User: What surface does this nanobody cover on its target, a histidine kinase/HSP90-like ATPase domain-containing protein from Geodermatophilaceae?

Target: MDTDAWEQEPSPEVRGGNIWSWDIGSASQLAAMRAEIRGLLQLAHLAPGDSDDSLAEPFLLAVDELASNGLRHGCQPVRAQVIVSRSELLVEVSDAKPAGVPELVTGRRPEHGGMGLLLVARLSTAHGWLRMAGRKVVWAYWCRSRAGAGQGA

Starting nanobody: QVQLVESGGGLVQAGGSLRLSCTASGRTDDIFIMAWFRQAPGKERDRVSAILVSNDRTWYHDSVKGRFTISRDNAKNTVYLQMNSLKPEDTAVYYCAATVRRFYLGDDEADYWGQGTQVTVSS

Co-folded model of the target and the binder:
Amino acid sequence: MDTDAWEQEPSPEVRGGNIWSWDIGSASQLAAMRAEIRGLLQLAHLAPGDSDDSLAEPFLLAVDELASNGLRHGCQPVRAQVIVSRSELLVEVSDAKPAGVPELVTGRRPEHGGMGLLLVARLSTAHGWLRMAGRKVVWAYWCRSRAGAGQGA
Amino acid sequence: QVQLVESGGGLVQAGGSLRLSCTASGRTDDIFIMAWFRQAPGKERDRVSAILVSNDRTWYHDSVKGRFTISRDNAKNTVYLQMNSLKPEDTAVYYCAATVRRFYLGDDEADYWGQGTQVTVSS
Repeated sequence: MDTDAWEQEPSPEVRGGNIWSWDIGSASQLAAMRAEIRGLLQLAHLAPGDSDDSLAEPFLLAVDELASNGLRHGCQPVRAQVIVSRSELLVEVSDAKPAGVPELVTGRRPEHGGMGLLLVARLSTAHGWLRMAGRKVVWAYWCRSRAGAGQGA
Repeated sequence: QVQLVESGGGLVQAGGSLRLSCTASGRTDDIFIMAWFRQAPGKERDRVSAILVSNDRTWYHDSVKGRFTISRDNAKNTVYLQMNSLKPEDTAVYYCAATVRRFYLGDDEADYWGQGTQVTVSS
């Protein structure tokens, strides 16, 4: 059983919350994007249940790894979208190279790109990728509240 | 130093609209986020909406999403809050706030605060 695999399937639907998107031209933009997303995460956690959000750092890691993956192994344009609600976090990164299984399973390079995606897979509630017309979307998802999320499945 | 001056508050009937303005002056080049907070009588101050100065990305509290719109006029260093479909529960003192820190917008974590402007929504 390899739960580290990235299967082709659509991302979960996240209802409500706030959505932010970026066009990512180069790795030099990633630090600013991460800072903006950290701000969004803090804004979204106003209410009771104030937590040092234990999901913020894994989510930010996923954003970095998926965006870096798109920049290194995909084709421009590379776009990121983040959806943040009180109970759900979703990152989607798309690029214009639809014909590629994410580098996760091939691991042919010794660099950490494949290792980062393995970590994202282990830390996320769900993850996957989806081929679209002319593009590929890679995504990672967290659902954190027992009280709010229910155990539907 | 940054100074924030709000205007546009007042009395309005339920279902009505108001537009708040907040003009920043002083050392405004380092502002990262401008935001609106509100505090109703007997309640804690709450976040309403925010806008990132560099790219105009916005955030809304769920209770106002779809009714309130935050926007910015960079040439005038002014942030607006357009409030539509107002309800009595929107009655509060509204505060403009600004931060140079990239991820804090708690009740007492903004770097600069305006004096507040009263919004009263009657039924």

Reply: It covers a helix and the neighbouring strand. The target's helix presents acidic E36, polar Q42 and hydrophobic L43, while its strand offers N18, W20 and W22. The binder's CDR2 spans both, helped by framework residues, and CDR3 meets the helix. Numbering is sequential along each chain, not an antibody scheme. All structures and outcomes here are computed, with nothing measured in a lab.

User: What happens with binder edits F32->G and L105->N together?

Reply: F32, in CDR1, grazes target E36, and L105, in CDR3, rests against target L43. The pair ranks far lower than the start, which remains the running best. No reliable pose emerges. Losing either hydrophobic side chain could be responsible.

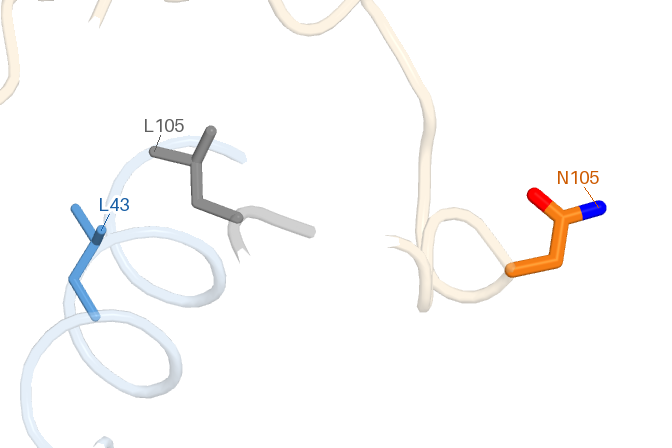
L105->N overlaid on the starting pose near target L43, with the old side chain gray, the new one orange and the target blue. Throughout, dashed lines are the polar contacts of just the one model drawn; the discussion ignores those that don't recur across predictions.

User: And W59->Y with Y104->F?

Reply: W59, in CDR2, lies against target N18 and L43, while Y104, in CDR3, makes a backbone hydrogen bond to target Q42. Computed binding goes down sharply, leaving the binder's placement uncertain. Both edits keep an aromatic ring, and this round cannot separate their effects.

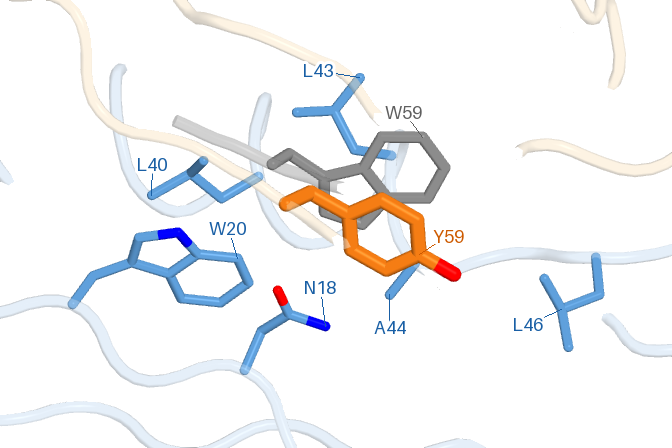
W59->Y among target N18, W20 and L43.

User: What about Y104->F alone?

Reply: This removes the hydroxyl from the residue whose backbone bonds to target Q42. The design ranks higher and becomes the running best. F104 keeps that bond and adds packing against target L43, which plausibly suits a less polar ring. That points to W59->Y as the previous round's problem.

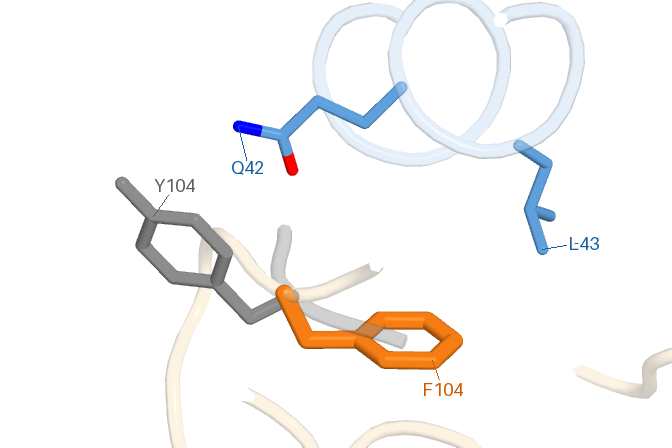
Y104->F beside target Q42 and L43.

User: How does A50->Y fare?

Reply: A50, in CDR2, sits against target L43. Tyrosine ranks far below the running best and yields no dependable pose. There is probably too little room for a ring where a methyl group fits.

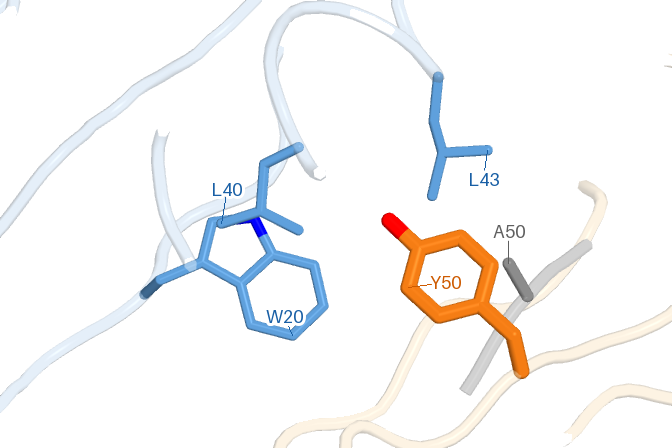
A50->Y near target W20, L40 and L43.

User: What does L105->G do?

Reply: In the running best, L105 has no consistent target contact. Computed binding goes down steeply with glycine, and the pose becomes uncertain. Contacts don't explain this, though glycine might loosen CDR3.

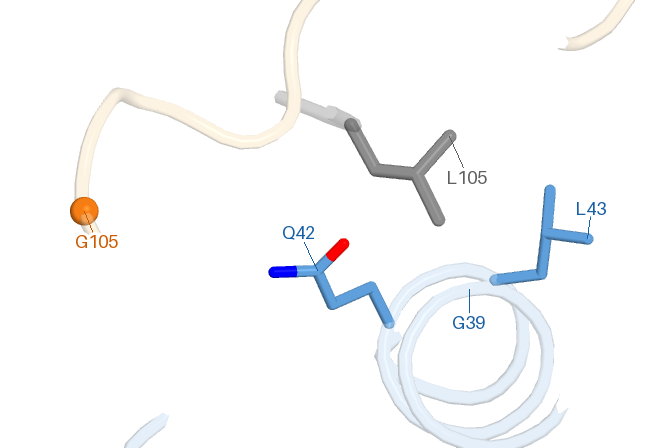
L105->G overlaid on the earlier pose near target G39, Q42 and L43.

User: And F32->R with T58->W?

Reply: F32 brushes target A35 and E36, and T58, in CDR2, forms a backbone hydrogen bond with target W20. This round ranks far lower, with no trustworthy complex. Arginine could in principle pair with a glutamate, but its charge or the tryptophan's bulk may disturb the fit.

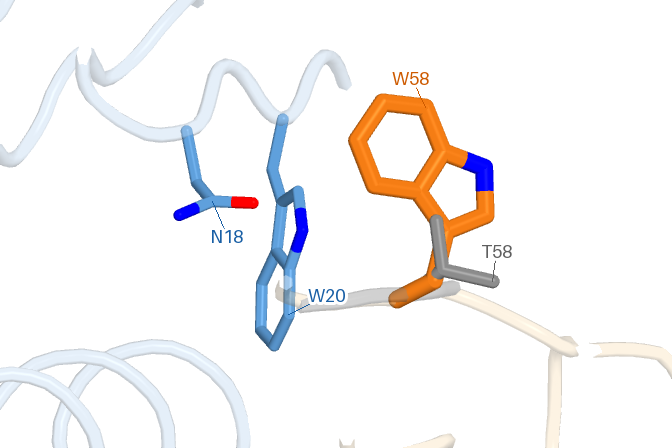
T58->W overlaid on the earlier pose beside target N18 and W20.

User: What about F32->L by itself?

Reply: Leucine replaces the ring that lightly touches target A35 and E36. Computed binding goes far down, and no clear pose remains. Being hydrophobic seems insufficient here, perhaps because the ring's shape supports the binding loops.

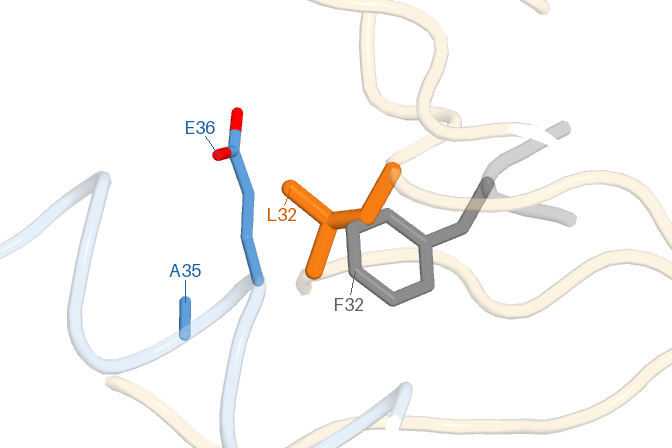
F32->L next to target A35 and E36.

User: And A50->P?

Reply: This again replaces the alanine against target L43. Proline ranks much lower, without a settled placement. Although compact, it restricts the backbone and lacks an amide hydrogen, which may distort the start of CDR2.

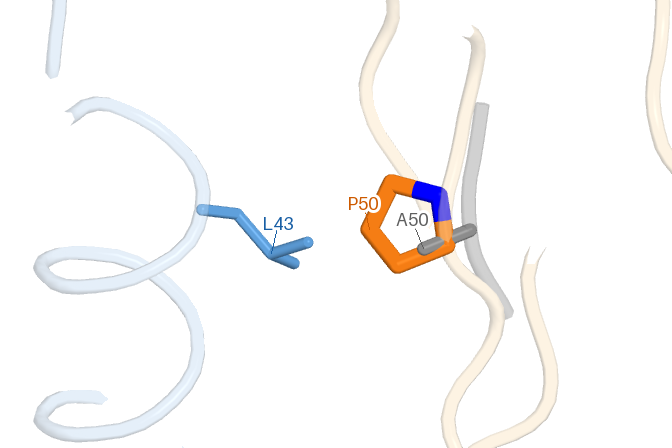
A50->P overlaid on the earlier pose beside target L43.

User: What comes of T99->I with F103->Y?

Reply: Both are in CDR3, where T99 has no regular target contact and F103 just reaches target Q42. Computed binding goes up, so both edits join F104 in the running best. I99 still lacks a steady partner, and Y103 only skims target R38 and Q42. These contacts explain little, and neither edit can take the credit alone.

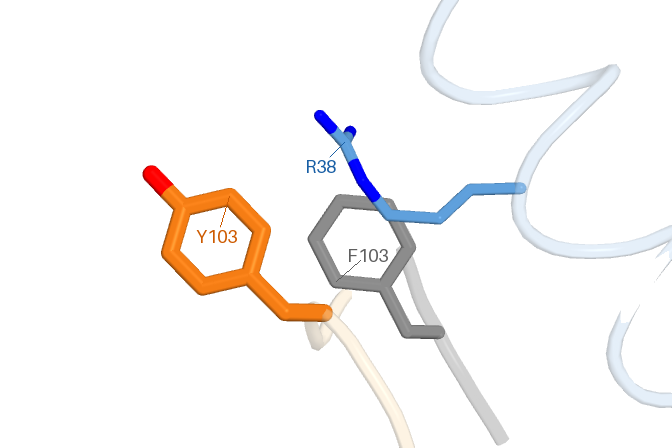
F103->Y near target R38, with the old binder overlaid on the new pose.

User: How about R101->N?

Reply: R101, also in CDR3, makes no lasting contact with the target. The variant ranks about level, and the running best keeps arginine. Asparagine finds no stable contact either, suggesting that this charge matters little.

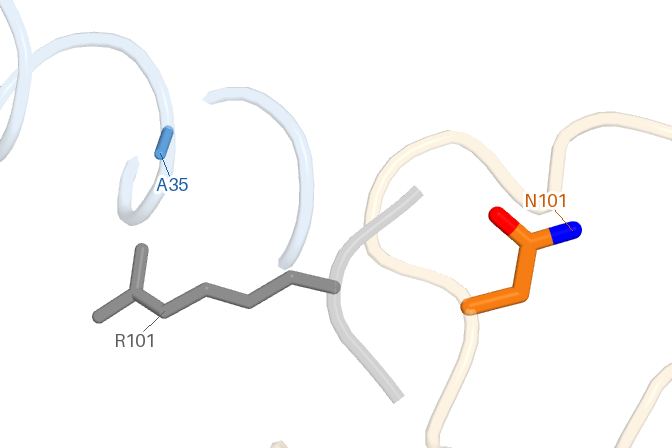
R101->N with target A35.

User: What happens with R57->V?

Reply: R57, in CDR2, lies against target W20 and W22, hydrogen-bonds to the backbone of target S21 and forms a salt bridge with target E36. With valine, computed binding goes down heavily and no credible pose appears. A short, branched side chain probably cannot cover the tryptophans, and it supplies neither polar interaction.

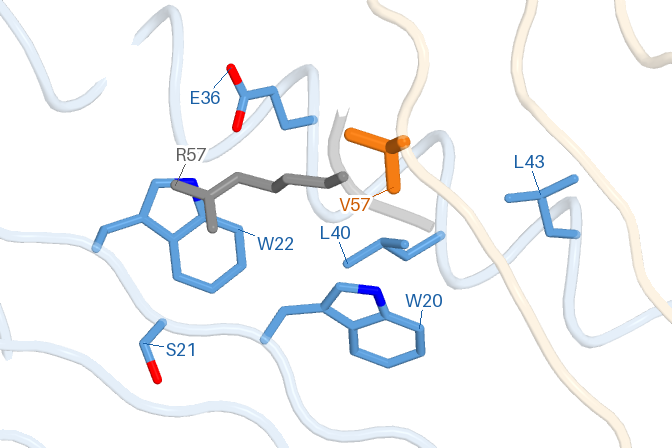
R57->V among target W20, S21, W22 and E36.

User: And F104->A?

Reply: In the running best, F104 now leans on target R38, A47 and P48. Computed binding is roughly unchanged, and phenylalanine stays. Alanine merely grazes target Q42, so the ring's packing appears dispensable. The earlier gain here may owe more to losing the hydroxyl.

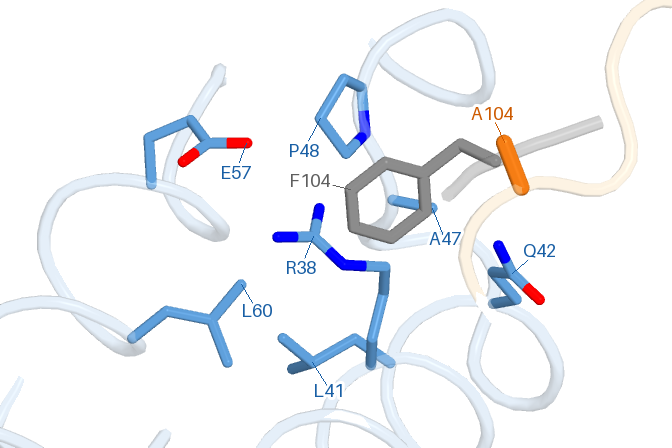
F104->A near target R38, Q42, A47 and P48.

User: What does L52->E do?

Reply: L52, in CDR2, nestles against target W20 and E36. Glutamate ranks far lower, and the complex cannot be placed with confidence. It likely sacrifices hydrophobic packing while bringing a negative charge close to the target's own glutamate.

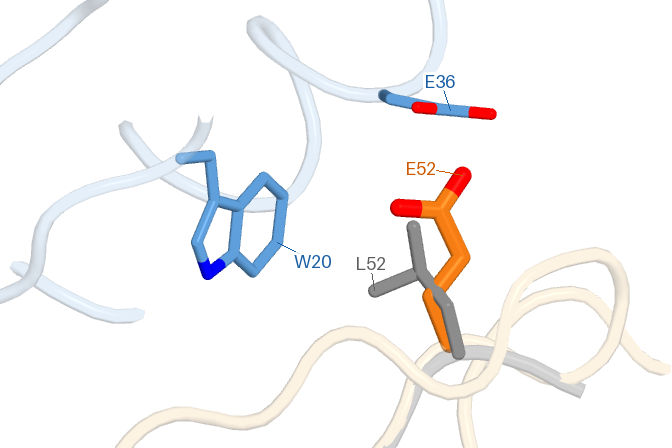
L52->E overlaid on the earlier pose beside target W20 and E36.

User: How does R57->M fare?

Reply: This replaces the arginine that covers target W20 and W22 and bonds to target S21 and E36. Methionine ranks higher and enters the running best. It packs against target W20, S21 and W22, without the salt bridge. Binder S54 takes over from binder N55 in hydrogen-bonding to target E36, and binder L105 loses a contact it had picked up with target Q42. Set beside valine, this suggests that a long, flexible side chain matters more here than charge.

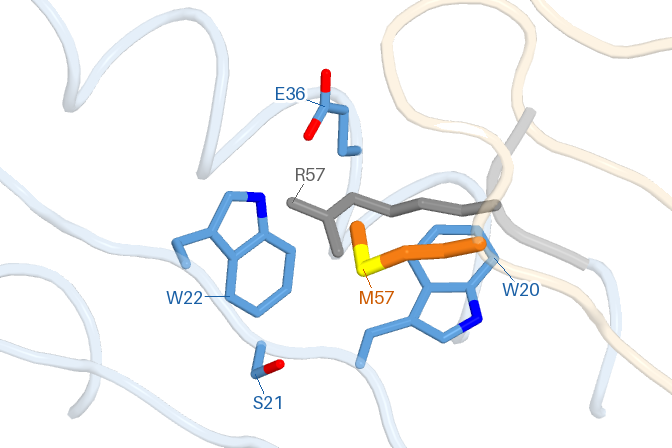
R57->M among target W20, S21, W22 and E36.

User: And L52->I with F104->V?

Reply: L52 touches target W20 and E36, while F104 now rests on target R38 and Q42. Together, the edits send computed binding far down. I52 keeps only the tryptophan contact, and V104 hardly reaches target Q42. Target E36 also loses its packing with binder F32, and its hydrogen bond returns from binder S54 to N55. Since alanine is tolerated at 104, isoleucine's different branching is the likelier cause, though it is not isolated.

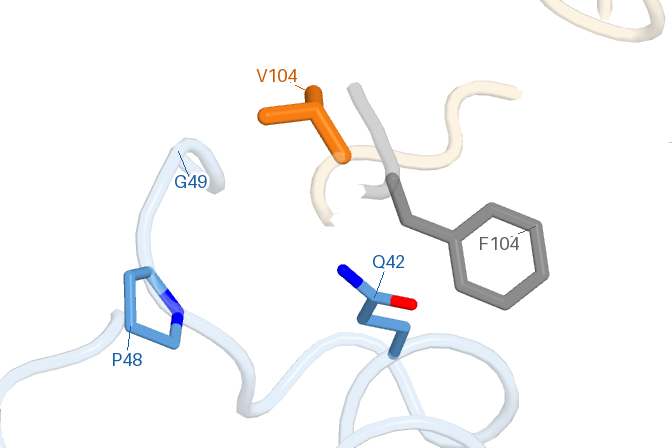
F104->V near target Q42, P48 and G49, with the old binder overlaid on the new pose.

User: What about W59->M?

Reply: W59 bridges target N18 on the strand and L43 on the helix. Methionine ranks far lower and gives no reliable pose. Together with the tyrosine result, this suggests that the site needs tryptophan's broad double ring.

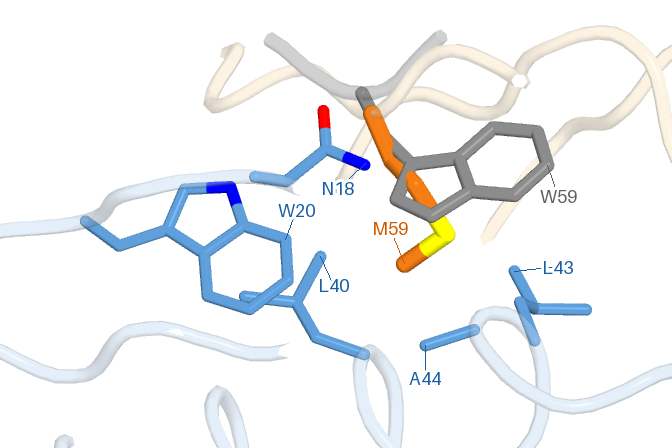
W59->M among target N18, W20 and L43.

User: And F32->G alone?

Reply: F32 now packs against target E36. Without its side chain, computed binding goes down greatly and the placement is uncertain. As with leucine, the missing ring may mean less support for nearby loops as well as lost contact.

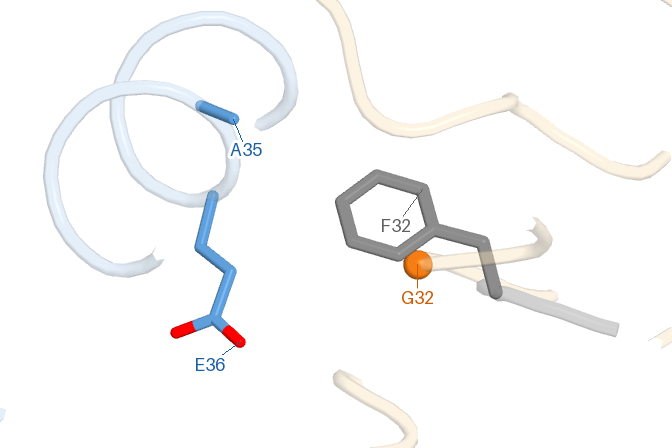
F32->G next to target A35 and E36.

User: Which design is best overall?

Reply: The one carrying R57->M, T99->I, F103->Y and Y104->F ranks far higher than the start and has a confidently predicted interface.

Its sequence: QVQLVESGGGLVQAGGSLRLSCTASGRTDDIFIMAWFRQAPGKERDRVSAILVSNDMTWYHDSVKGRFTISRDNAKNTVYLQMNSLKPEDTAVYYCAAIVRRYFLGDDEADYWGQGTQVTVSS

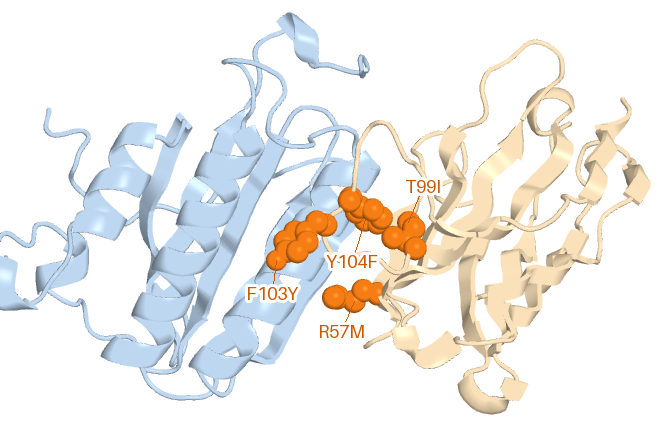
The final complex, with the target pale blue, the binder pale orange and side chains that differ from the start as orange spheres.

User: What does this target want from a binder?

Reply: The predictions favor a closely fitted, largely hydrophobic CDR2. That means small A50 against target L43, L52 against target W20 and E36, long M57 across target W20 and W22, and broad W59 between target N18 and L43. They also favor keeping the ring of binder F32.

Modelled hydrogen bonds surround this core. Binder S54 meets target E36, binder T58 and Y60 make backbone bonds to target W20 and N18, and binder R47 and K65 reach the target backbone at Q42 and G17.

CDR3 is more forgiving in places: position 101 accepts asparagine, and at 104 phenylalanine outranks tyrosine while alanine does about as well. I99 and Y103 are favored as a pair.

In the binder, the predictions argue against bulk or proline at 50, negative charge and possibly isoleucine at 52, a short branched residue at 57, smaller side chains at 32 or 59, and glycine at 105.